# Reading an Antibody Interface, Mutation by Mutation

The target is a DUF4359 domain-containing protein from Alkalibacterium, and the binder is an antibody Fv, a heavy and a light variable domain. Every structure and binding effect described here is a computed prediction; none has been measured.

Target: MKKKRAVIVLLLLCSILFLTQPDKDDIYDWLASEQGITQKDDSNEAIVFGLFKKDGKQIQEMFSHYRNTGLFASEEKVFYDENSESFTIRVFGIAGQLIQMEDGFLWDWLN

Starting binder: VH: QVQLVQSGAEVKKPGESVKVSCKASGYIFAYYSMHWVRQAPGQGLEWMGWILILFNSPQYNEKFKGRVTITADKSTSTAYMELSSLRSEDTAVYYCARWRNNSLYWGQGTTVTVSS VL: DIQMTQSPSSLSASVGDRVTITCKASQNIYERLAWYQQKPGKAPKLLISSGFILQSGVPSRFSGSGSGTDFTLTISSLQPEDFATYFCQQNRELPLTFGQGTKVEIK

Backbone model:
């Protein structure tokens, strides 16, 4: 009974994680709300091409890498500003939460 | 229809310069970076540099630093790459390529032959 | 800089054969790799992005796999129009770097 209950609890937990994992739209919302990074809207062409704004200044996405395991998601985006200076945003998503992360050993496993 | 149309073949002598043009159509030119890649005869591909057209902001591969100049004219939707102090080793096909979705989409190429 | 090493440099195969080309990165590039096909006298053509995403109009006999440092392009049943040189390219960082190429010849 104890081992059967543990298996049932684990399966329920995995199901909840699967159903609550953030998607790409959640990541874009997080960029806007938590990082101040908004997509540039252009009626002639969708923003899918990496144009963004931060603090009223235009930035351009050069590299991106998205991973989704079914239980969690992660995304790394590299942006360039008008001076050709780059900065990187790393976000990890689990259980409906989006958490900014730094580069390192843990990030290499998650992304 | 997205197109990148490059200028015609060139024959040059050592010490001269070459300027290759790349006219873009079918998309909003300023919204995408433009890359330059060359391929010597029978050789692989070598990235020369790029320009963030929106910002008019180029960057170069260190191998070509001091010899390559990458520019763009938004009014004509045309990118340019100029390579100076040419050597016979610079004989290659030069490509412009648009960056989208972490990948390159290539022009037809421009053959530059450097011979004494 | 991230070095990309392809193997083999060339191969000969018959129509209908399964062809495998490998690409190794000097550093972890996750799945940040593109595959290009280049026919003689032509510009490279994008086949596969992000390690495994087949581009529109590319036949389903082409597939990509791998992650980290080791990647594979597979042609499940080689066709006469597939003789070409194939290049991998990492898209993790600048400078962009390419494998040396693999020339596929039809017997």
């Amino acid at each position: 009974m104890k081992k059967k209950r543990a298996v049932i609890v684990l399966l329920l937990l995995c199901s909840i994680l699967f159903l609550t994992q953030p998607d790409k739209d959640d990541i874009y919302d997080w960029l806007a709300s938590e990082q101040g990074i908004t997509q540039k809207d252009d009626s002639n062409e969708a923003i899918v091409f990496g144009l963004f704004k931060k603090d009223g200044k235009q930035i351009q996405e050069m590299f991106s890498h998205y991973r989704n395991t079914g239980l969690f998601a992660s995304e790394e985006k590299v942006f360039y500003d008008e001076n050709s200076e780059s900065f990187t945003i790393r976000v990890f998503g689990i259980a409906g939460q989006l958490i900014q992360m730094e580069d390192g050993f843990l990030w290499d496993w998650l992304n | 229809q997205v197109q990148l149309v490059q200028s015609g073949a060139e024959v040059k002598k050592p010490g001269e310069s070459v300027k290759v043009s790349c006219k873009a159509s079918g998309y909003i030119f300023a919204y995408y970076s433009m890359h330059w890649v060359r391929q010597a005869p029978g050789q692989g591909l070598e990235w020369m540099g790029w320009i963030l057209i929106l910002f008019n902001s180029p960057q170069y591969n260190e191998k070509f630093k001091g010899r390559v100049t990458i520019t763009a004219d938004k009014s004509t939707s045309t990118a340019y790459m100029e390579l100076s102090s040419l050597r016979s080793e610079d004989t290659a096909v030069y490509y412009c390529a648009r960056w989208r979705n972490n990948s390159l989409y290539w022009g037809q190429g421009t053959t530059v032959t450097v011979s004494s | 800089d991230i070095q990309m090493t392809q193997s083999p440099s060339s191969l000969s195969a018959s129509v209908g054969d399964r062809v495998t080309i490998t690409c190794k990165a000097s550093q972890n590039i996750y799945e940040r790799l593109a595959w290009y096909q280049q026919k003689p006298g032509k510009a490279p053509k994008l086949l596969i992005s992000s390690g495994f995403i087949l581009q529109s109009g590319v036949p389903s006999r082409f597939s990509g796999s791998g992650s980290g440092t080791d990647f594979t392009l597979t042609i499940s049943s080689l066709q006469p129009e597939d003789f070409a040189t194939y290049f991998c390219q990492q898209n993790r960082e600048l400078p962009l770097t390419f494998g040396q190429g693999t020339k596929v010849e039809i017997k």

Binder residues carry the prefix H: (heavy chain) or L: (light chain), numbered sequentially along each chain. Residues without a prefix belong to the target.

## The site and the starting interface

The target offers strands with greasy side chains, notably Leu51, Met62 and Phe63, and a helix carrying Phe49. Around them lie polar and charged groups: Glu76, Asp81, Glu82 and Ser84.

In the starting model, H:Tyr31 and H:Tyr32 of CDR-H1 reach Leu51 and Phe49. CDR-H2 runs along the strands, with H:Trp50 against Met62 and Tyr80 and H:Phe55 near Asp81 and Glu82. H:Trp99 of CDR-H3 covers Met62 and Phe63, while L:Leu94 and L:Leu96 approach Phe63 from the other side. Each mutant below is built on the running best, which at first is this design.

## The foot of CDR-H3 and the light-chain loops

The first mutant combines H:asparagine 102 to aspartate, L:tyrosine 30 to threonine and L:leucine 96 to isoleucine. H:Asn102 hydrogen-bonds to the backbone of Ser64, L:Tyr30 contacts Asp108 and Asn111, and L:Leu96 rests on Phe63. What follows for predicted binding is no clear net effect, so the running best stays. H:Asp102 has only marginal contact with Met62 and Ser64, L:Thr30 moves to His65, and L:Ile96 keeps Phe63. The last swap exchanges one nonpolar side chain for another, which probably explains why that contact survives.

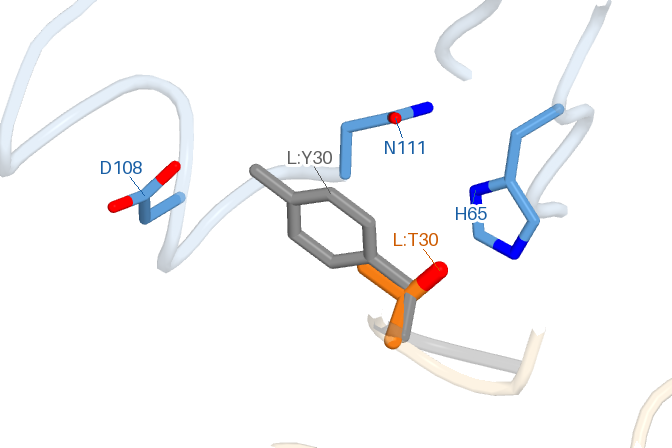
Close-up of L:tyrosine 30 to threonine with target residues His65, Asp108 and Asn111; the old side chain is gray, the new one orange and the target blue. The close-ups each come from a single predicted structure, whose polar contacts are dashed; some don't hold up in repeat predictions, and the text doesn't count them.

The next mutant carries L:tyrosine 30 to isoleucine, L:leucine 94 to glycine and L:leucine 96 to histidine. The two leucines both sit on Phe63, and L:Tyr30 again starts from Asp108 and Asn111. Swapped into the running best, this trio severely impairs predicted binding, and it is dropped. The model no longer places the binder reliably, so there are no new contacts to read. Losing nonpolar surface at Phe63 may contribute, but the three mutations cannot be separated.

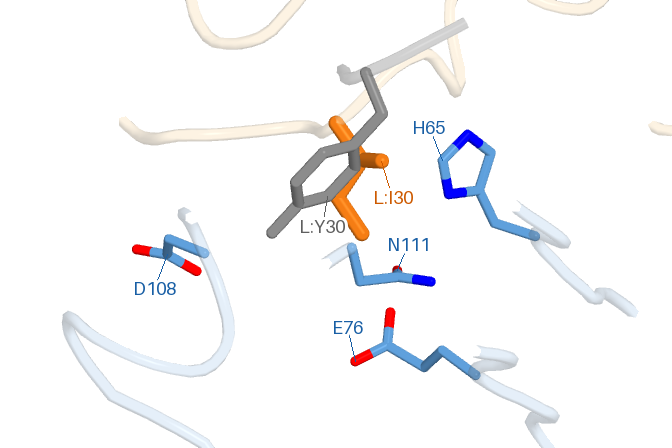
Close-up of L:tyrosine 30 to isoleucine with target residues His65, Glu76, Asp108 and Asn111.

## The tip of CDR-H2 and its surroundings

Now a single mutation, H:phenylalanine 55 to leucine. The phenylalanine lies against Gln58, Ile59, Asp81 and Glu82. As for this mutation, the binder ends up with worse predicted binding, and the phenylalanine is kept. Yet H:Leu55 touches the same four residues. The changes lie elsewhere: H:Ser57 gains hydrogen bonds, while H:Trp99, H:Asn102 and L:Tyr30 each lose one. Those losses may matter more than the local packing.

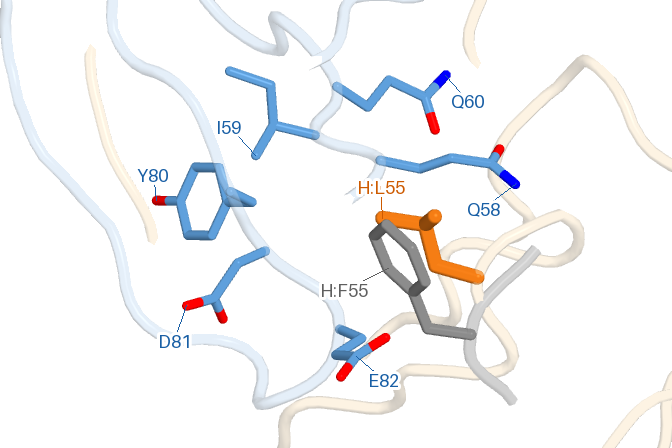
Close-up of H:phenylalanine 55 to leucine with target residues Gln58, Ile59, Gln60, Tyr80, Asp81 and Glu82.

Three mutations come together next: H:glutamine 59 to methionine, H:asparagine 102 to tyrosine and L:leucine 94 to proline. H:Gln59 contacts Ser84 and hydrogen-bonds to its backbone, H:Asn102 hydrogen-bonds to the backbone of Ser64, and L:Leu94 sits on Phe63. It is this triple mutant whose binding is assessed here, and it is predicted to be stronger than that of the running best. All three mutations are carried forward.

H:Met59 now lies against Tyr80, and L:Pro94 still covers Phe63. H:Tyr102 gains the most contact, reaching Phe49, Met62, Phe63 and Ser64 and hydrogen-bonding to Glu61. A tyrosine offers both an aromatic ring and a polar hydroxyl, which plausibly suits this mixed patch, though no mutant isolates its share.

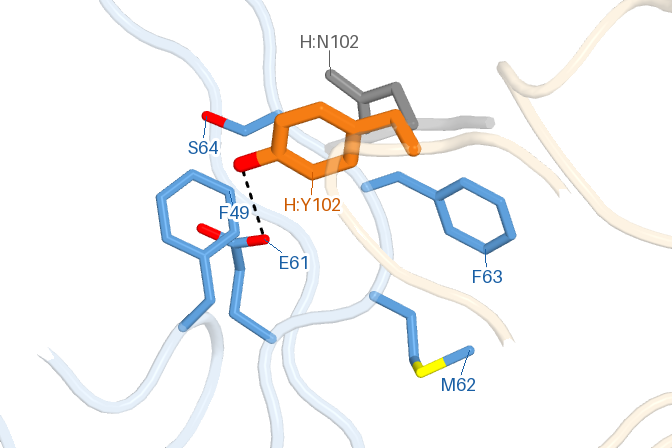
Close-up of H:asparagine 102 to tyrosine with target residues Phe49, Glu61, Met62, Phe63 and Ser64.

In this new background, H:phenylalanine 55 to leucine is tested again. The phenylalanine now touches Gln58, Ile59, Gln60, Asp81 and Glu82. What follows for predicted binding is enhancement, and H:Leu55 joins the running best. The leucine keeps all those neighbors except Gln60. H:Tyr31 gains Phe49 but gives up its hydrogen bond to Asp42. The contacts do not settle why the same mutation reverses its effect; the lesson is that its value depends on the rest of the interface.

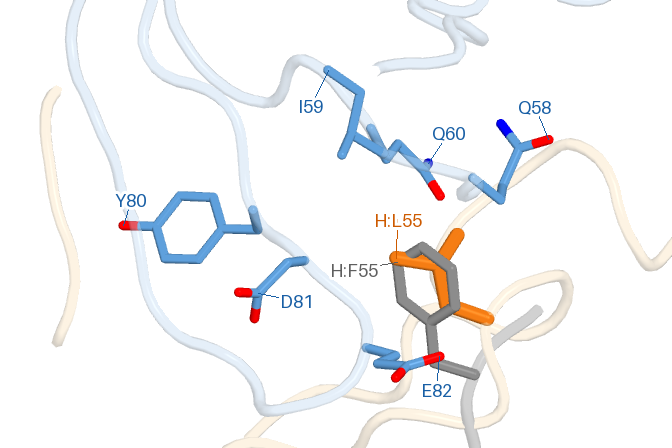
Close-up of H:phenylalanine 55 to leucine in the updated background, with target residues Gln58, Ile59, Gln60, Tyr80, Asp81 and Glu82.

## CDR-H1, CDR-H2 and CDR-H3 across the strands

The following mutant pairs H:tyrosine 31 to serine with H:serine 57 to methionine. H:Tyr31 covers Phe49 and Leu51. H:Ser57 hydrogen-bonds to Ser84 and to the backbones of Asp81, Glu82 and Ser84. Swapped into the running best, the pair greatly impairs predicted binding, and neither mutation is kept. H:Ser31 hardly reaches the target, grazing only Ile47, and H:Met57 touches Asp81 and Glu82 without those hydrogen bonds. The likely cost is aromatic surface at one position and polar bonding at the other, in unknown proportion.

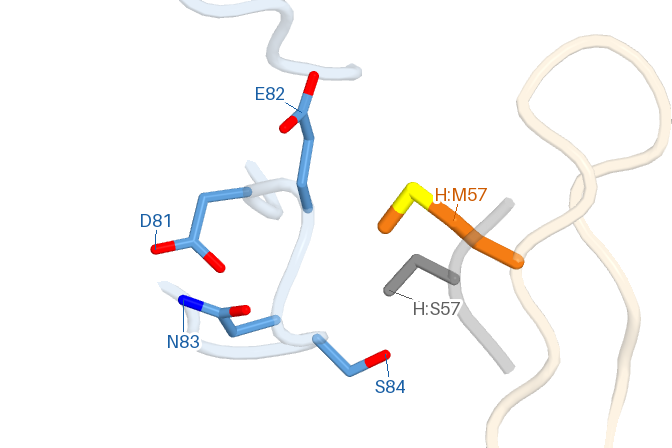
Close-up of H:serine 57 to methionine with target residues Asp81, Glu82, Asn83 and Ser84.

Next come H:leucine 55 to phenylalanine, H:tyrosine 102 to glycine and L:glutamate 93 to aspartate. H:Leu55 lies on Gln58, Ile59, Asp81 and Glu82; H:Tyr102 rests on Phe63 and hydrogen-bonds to Glu61 and Ser64; L:Glu93 only grazes Phe63. As for this trio, the binder ends up with worse predicted binding, so the running best is unchanged. H:Phe55 keeps its neighbors and adds Gln60, L:Asp93 still grazes Phe63, and H:Gly102 makes no lasting contact. Glycine has no side chain to replace the tyrosine's contacts, a probable part of the loss.

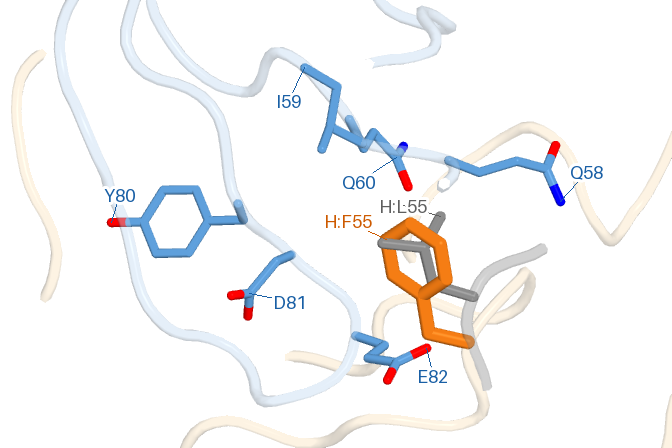
Close-up of H:leucine 55 to phenylalanine with target residues Gln58, Ile59, Gln60, Tyr80, Asp81 and Glu82.

A double mutant joins H:proline 58 to isoleucine with L:arginine 32 to asparagine. The proline's backbone hydrogen-bonds to Ser84, and the arginine's side chain hydrogen-bonds to the backbone of Ser64. It is this pair whose binding is assessed, and it is predicted to be on par with that of the running best, which stays in place. Both hydrogen bonds persist. Asparagine, like arginine, has a polar side chain, which may be enough here.

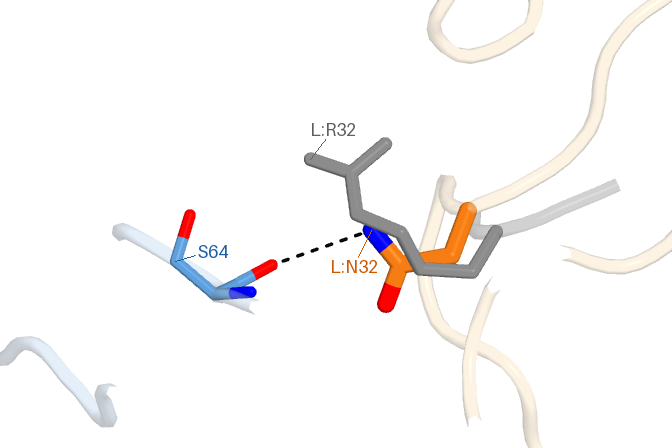
Close-up of L:arginine 32 to asparagine with target residue Ser64.

## From the edge of CDR-H1 to the light chain

H:alanine 30 to threonine changes a residue with no lasting target contact. What follows for predicted binding is no clear net effect, and the alanine remains. Threonine makes no lasting contact either, which fits the flat result.

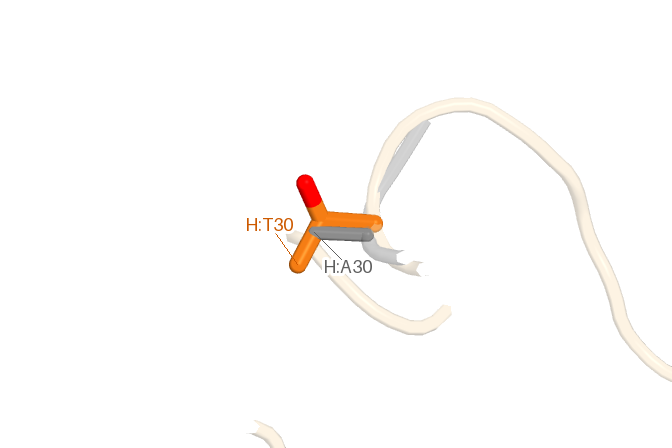
Close-up of H:alanine 30 to threonine, where no target residue is close enough to be drawn.

The next mutant changes H:leucine 55 to serine and H:methionine 59 to serine. The leucine contacts Gln58, Ile59, Asp81 and Glu82; the methionine contacts Tyr80 and Ser84. Swapped into the running best, the two serines impair predicted binding, and both are rejected. H:Ser55 retains only Glu82, and H:Ser59 has just a slight brush with Ser84. Serine is smaller and more polar than either original, so lost nonpolar contact is a reasonable inference for the pair.

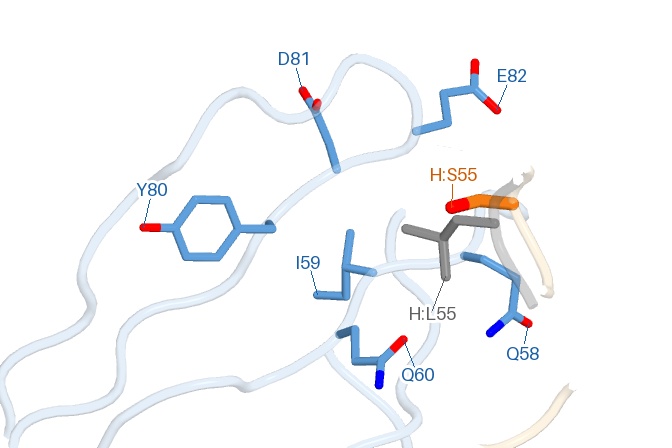
Close-up of H:leucine 55 to serine with target residues Gln58, Ile59, Gln60, Tyr80, Asp81 and Glu82.

On the light chain, L:tyrosine 30 to leucine is combined with L:proline 94 to asparagine. The tyrosine touches His65 and hydrogen-bonds to Asn111, while the proline covers Phe63 and Tyr80. As for this pair, the binder ends up with worse predicted binding, and the originals stay. L:Leu30 keeps His65 but, lacking a hydroxyl, cannot keep the hydrogen bond to Asn111. L:Asn94 keeps Phe63 and loses Tyr80. Either change could contribute.

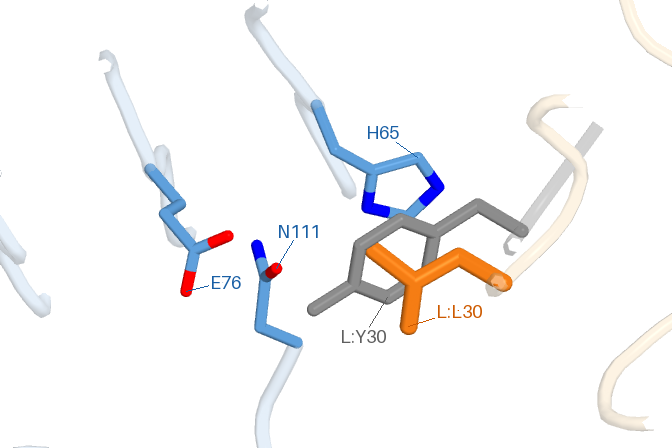
Close-up of L:tyrosine 30 to leucine with target residues His65, Glu76 and Asn111.

L:arginine 32 to tyrosine stands alone. The arginine hydrogen-bonds to the backbone of Ser64. It is this variant whose binding is assessed, and it is predicted to be about equal to that of the running best, which keeps its arginine. The tyrosine forms the same kind of hydrogen bond, a likely reason for the small effect.

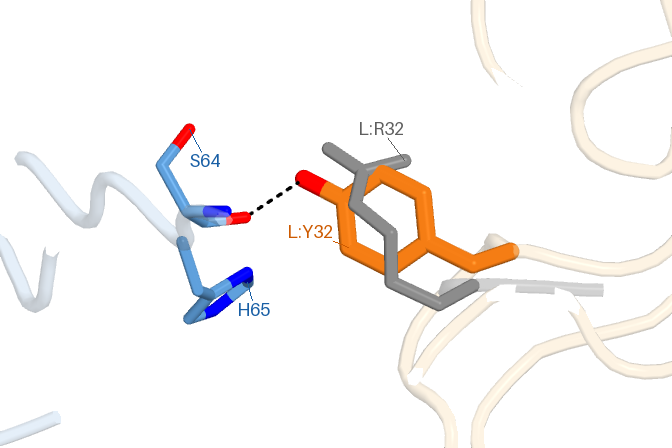
Close-up of L:arginine 32 to tyrosine with target residues Ser64 and His65.

## The aromatic patches around Phe49 and Phe63

Here H:tyrosine 31 to tryptophan joins H:tryptophan 50 to tyrosine. H:Tyr31 covers Phe49 and Leu51; H:Trp50 covers Met62, Phe63 and Tyr80. What follows for predicted binding is severe impairment, and both mutations are dropped. The model yields no dependable placement, so the contacts cannot explain the result. Both new residues are aromatic, which suggests that aromaticity alone does not secure these positions.

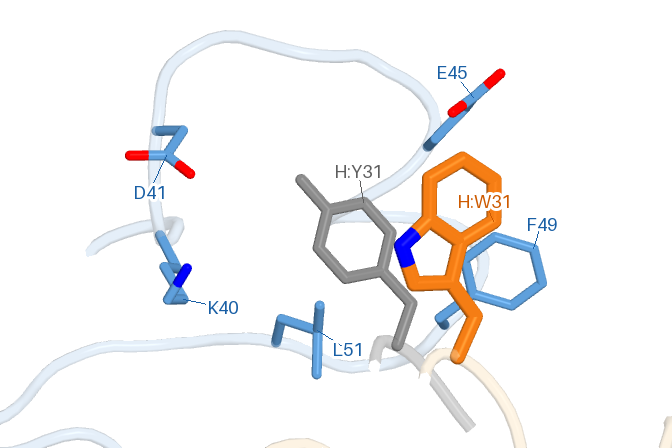
Close-up of H:tyrosine 31 to tryptophan with target residues Lys40, Asp41, Glu45, Phe49 and Leu51.

Another triple mutant has H:proline 58 to leucine, H:tyrosine 102 to valine and L:arginine 92 to histidine. The proline's backbone hydrogen-bonds to Ser84, the tyrosine contacts Phe63 and hydrogen-bonds to Glu61 and Ser64, and the arginine forms a salt bridge with Glu76. Swapped into the running best, the trio impairs predicted binding and is not kept. H:Leu58 retains its backbone bond, H:Val102 finds no lasting contact, and L:His92 only skims Phe63. Losing the salt bridge and the tyrosine's contacts probably hurts, in shares that cannot be divided.

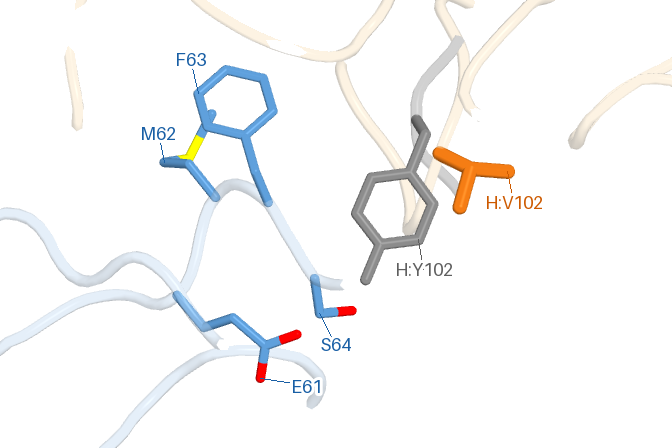
Close-up of H:tyrosine 102 to valine with target residues Glu61, Met62, Phe63 and Ser64.

Next, H:tyrosine 32 to isoleucine is paired with L:phenylalanine 52 to asparagine. The tyrosine lies on Phe49; the phenylalanine has no lasting target contact. As for this pair, the binder ends up with better predicted binding, and both mutations enter the running best. H:Ile32 still covers Phe49, a nonpolar match, and L:Asn52 remains without a lasting contact. The backbone of H:Tyr31 also gains a hydrogen bond to Gln60. The contacts do not show which mutation deserves the credit.

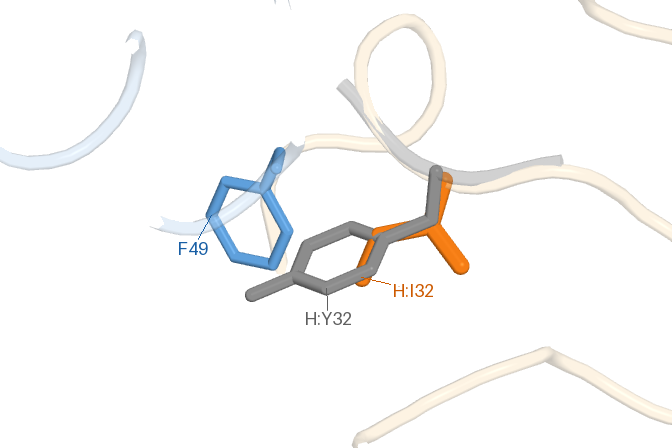
Close-up of H:tyrosine 32 to isoleucine with target residue Phe49.

L:leucine 96 to phenylalanine changes a residue resting on Phe63. It is this variant whose binding is assessed, and it is predicted to be level with that of the running best, so the leucine stays. Phenylalanine maintains the contact, as another nonpolar side chain plausibly can, while H:Ser57 and H:Tyr102 each lose a hydrogen bond.

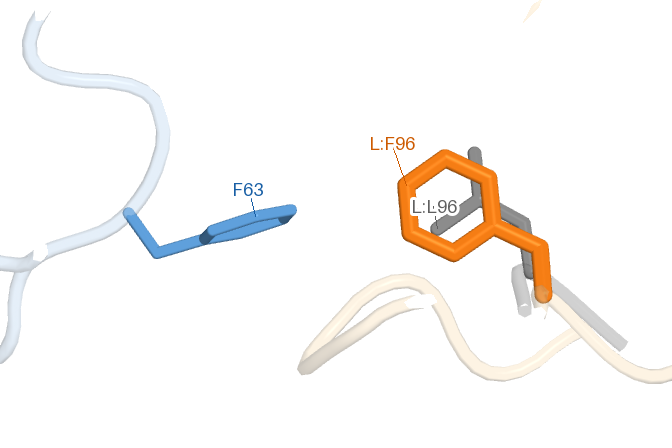
Close-up of L:leucine 96 to phenylalanine with target residue Phe63.

One more mutant unites H:tyrosine 31 to serine, H:tyrosine 102 to threonine and L:arginine 92 to proline. H:Tyr31 covers Glu45, Phe49 and Leu51, H:Tyr102 contacts Phe63 and Ser64, and L:Arg92 pairs with Glu76. What follows for predicted binding is a large impairment, and the running best stands. H:Ser31 has only a faint touch on Phe49, H:Thr102 makes no lasting contact, and L:Pro92 shifts to Met62 and Phe63. Loss of two aromatic side chains and a charge pair likely contributes, without a way to rank them.

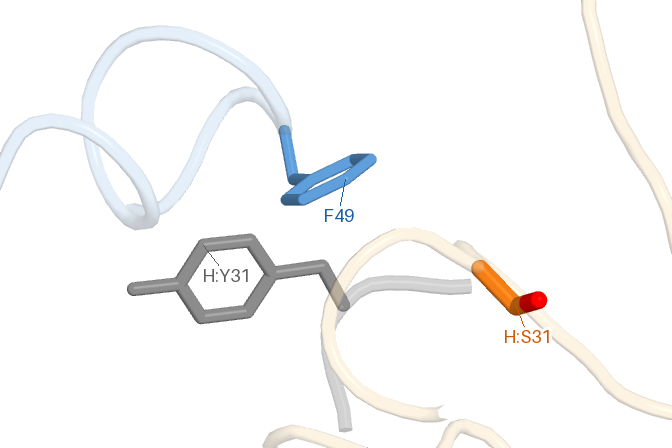
Close-up of H:tyrosine 31 to serine with target residue Phe49, the old binder laid onto the new pose.

## The overall best design

The best design is the one reached with H:Ile32 and L:Asn52. It also carries H:Leu55, H:Met59, H:Tyr102 and L:Pro94, and its predicted binding is far better than the start's.

Final binder: VH: QVQLVQSGAEVKKPGESVKVSCKASGYIFAYISMHWVRQAPGQGLEWMGWILILLNSPMYNEKFKGRVTITADKSTSTAYMELSSLRSEDTAVYYCARWRNYSLYWGQGTTVTVSS VL: DIQMTQSPSSLSASVGDRVTITCKASQNIYERLAWYQQKPGKAPKLLISSGNILQSGVPSRFSGSGSGTDFTLTISSLQPEDFATYFCQQNREPPLTFGQGTKVEIK

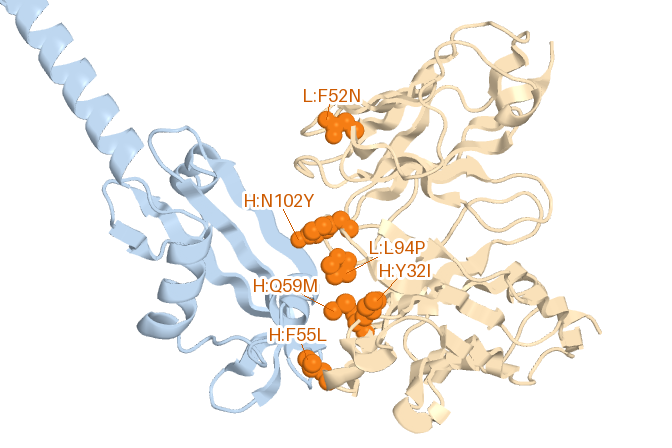
The whole final complex, with the target pale blue, the binder pale orange and the side chains that differ from the start as orange spheres.

## What this target wants from a binder

The predictions favor aromatic and nonpolar side chains over the target's greasy patches. H:Tyr31 belongs near Phe49 and Leu51: both mutants with serine there fall far behind, as does the one with tryptophan, though always alongside other mutations. H:Ile32 suits Phe49. H:Trp50 and H:Trp99 cover Met62 and Phe63; the former was changed only once, in company, and the latter never.

At H:102, tyrosine is the best-supported choice. Glycine, valine and threonine each lose its contacts and appear in weaker mutants, but none was tested alone. Along CDR-H2, leucine at H:55 is favored only in the improved background, and methionine at H:59 seems preferable to serine. H:Ser57 is worth keeping for its hydrogen bonds near Asp81, Glu82 and Ser84.

On the light chain, L:96 tolerates leucine or phenylalanine against Phe63, and L:94 appears to suit proline. L:Arg92 is best left to pair with Glu76, while L:32 accepts arginine or tyrosine, and probably asparagine. L:Tyr30 is a cautious choice, since the evidence there is mixed. What to avoid, above all, is trading broad contacts at Phe49 and Phe63 for small side chains, or assuming that a mutation judged in one background will behave the same in another.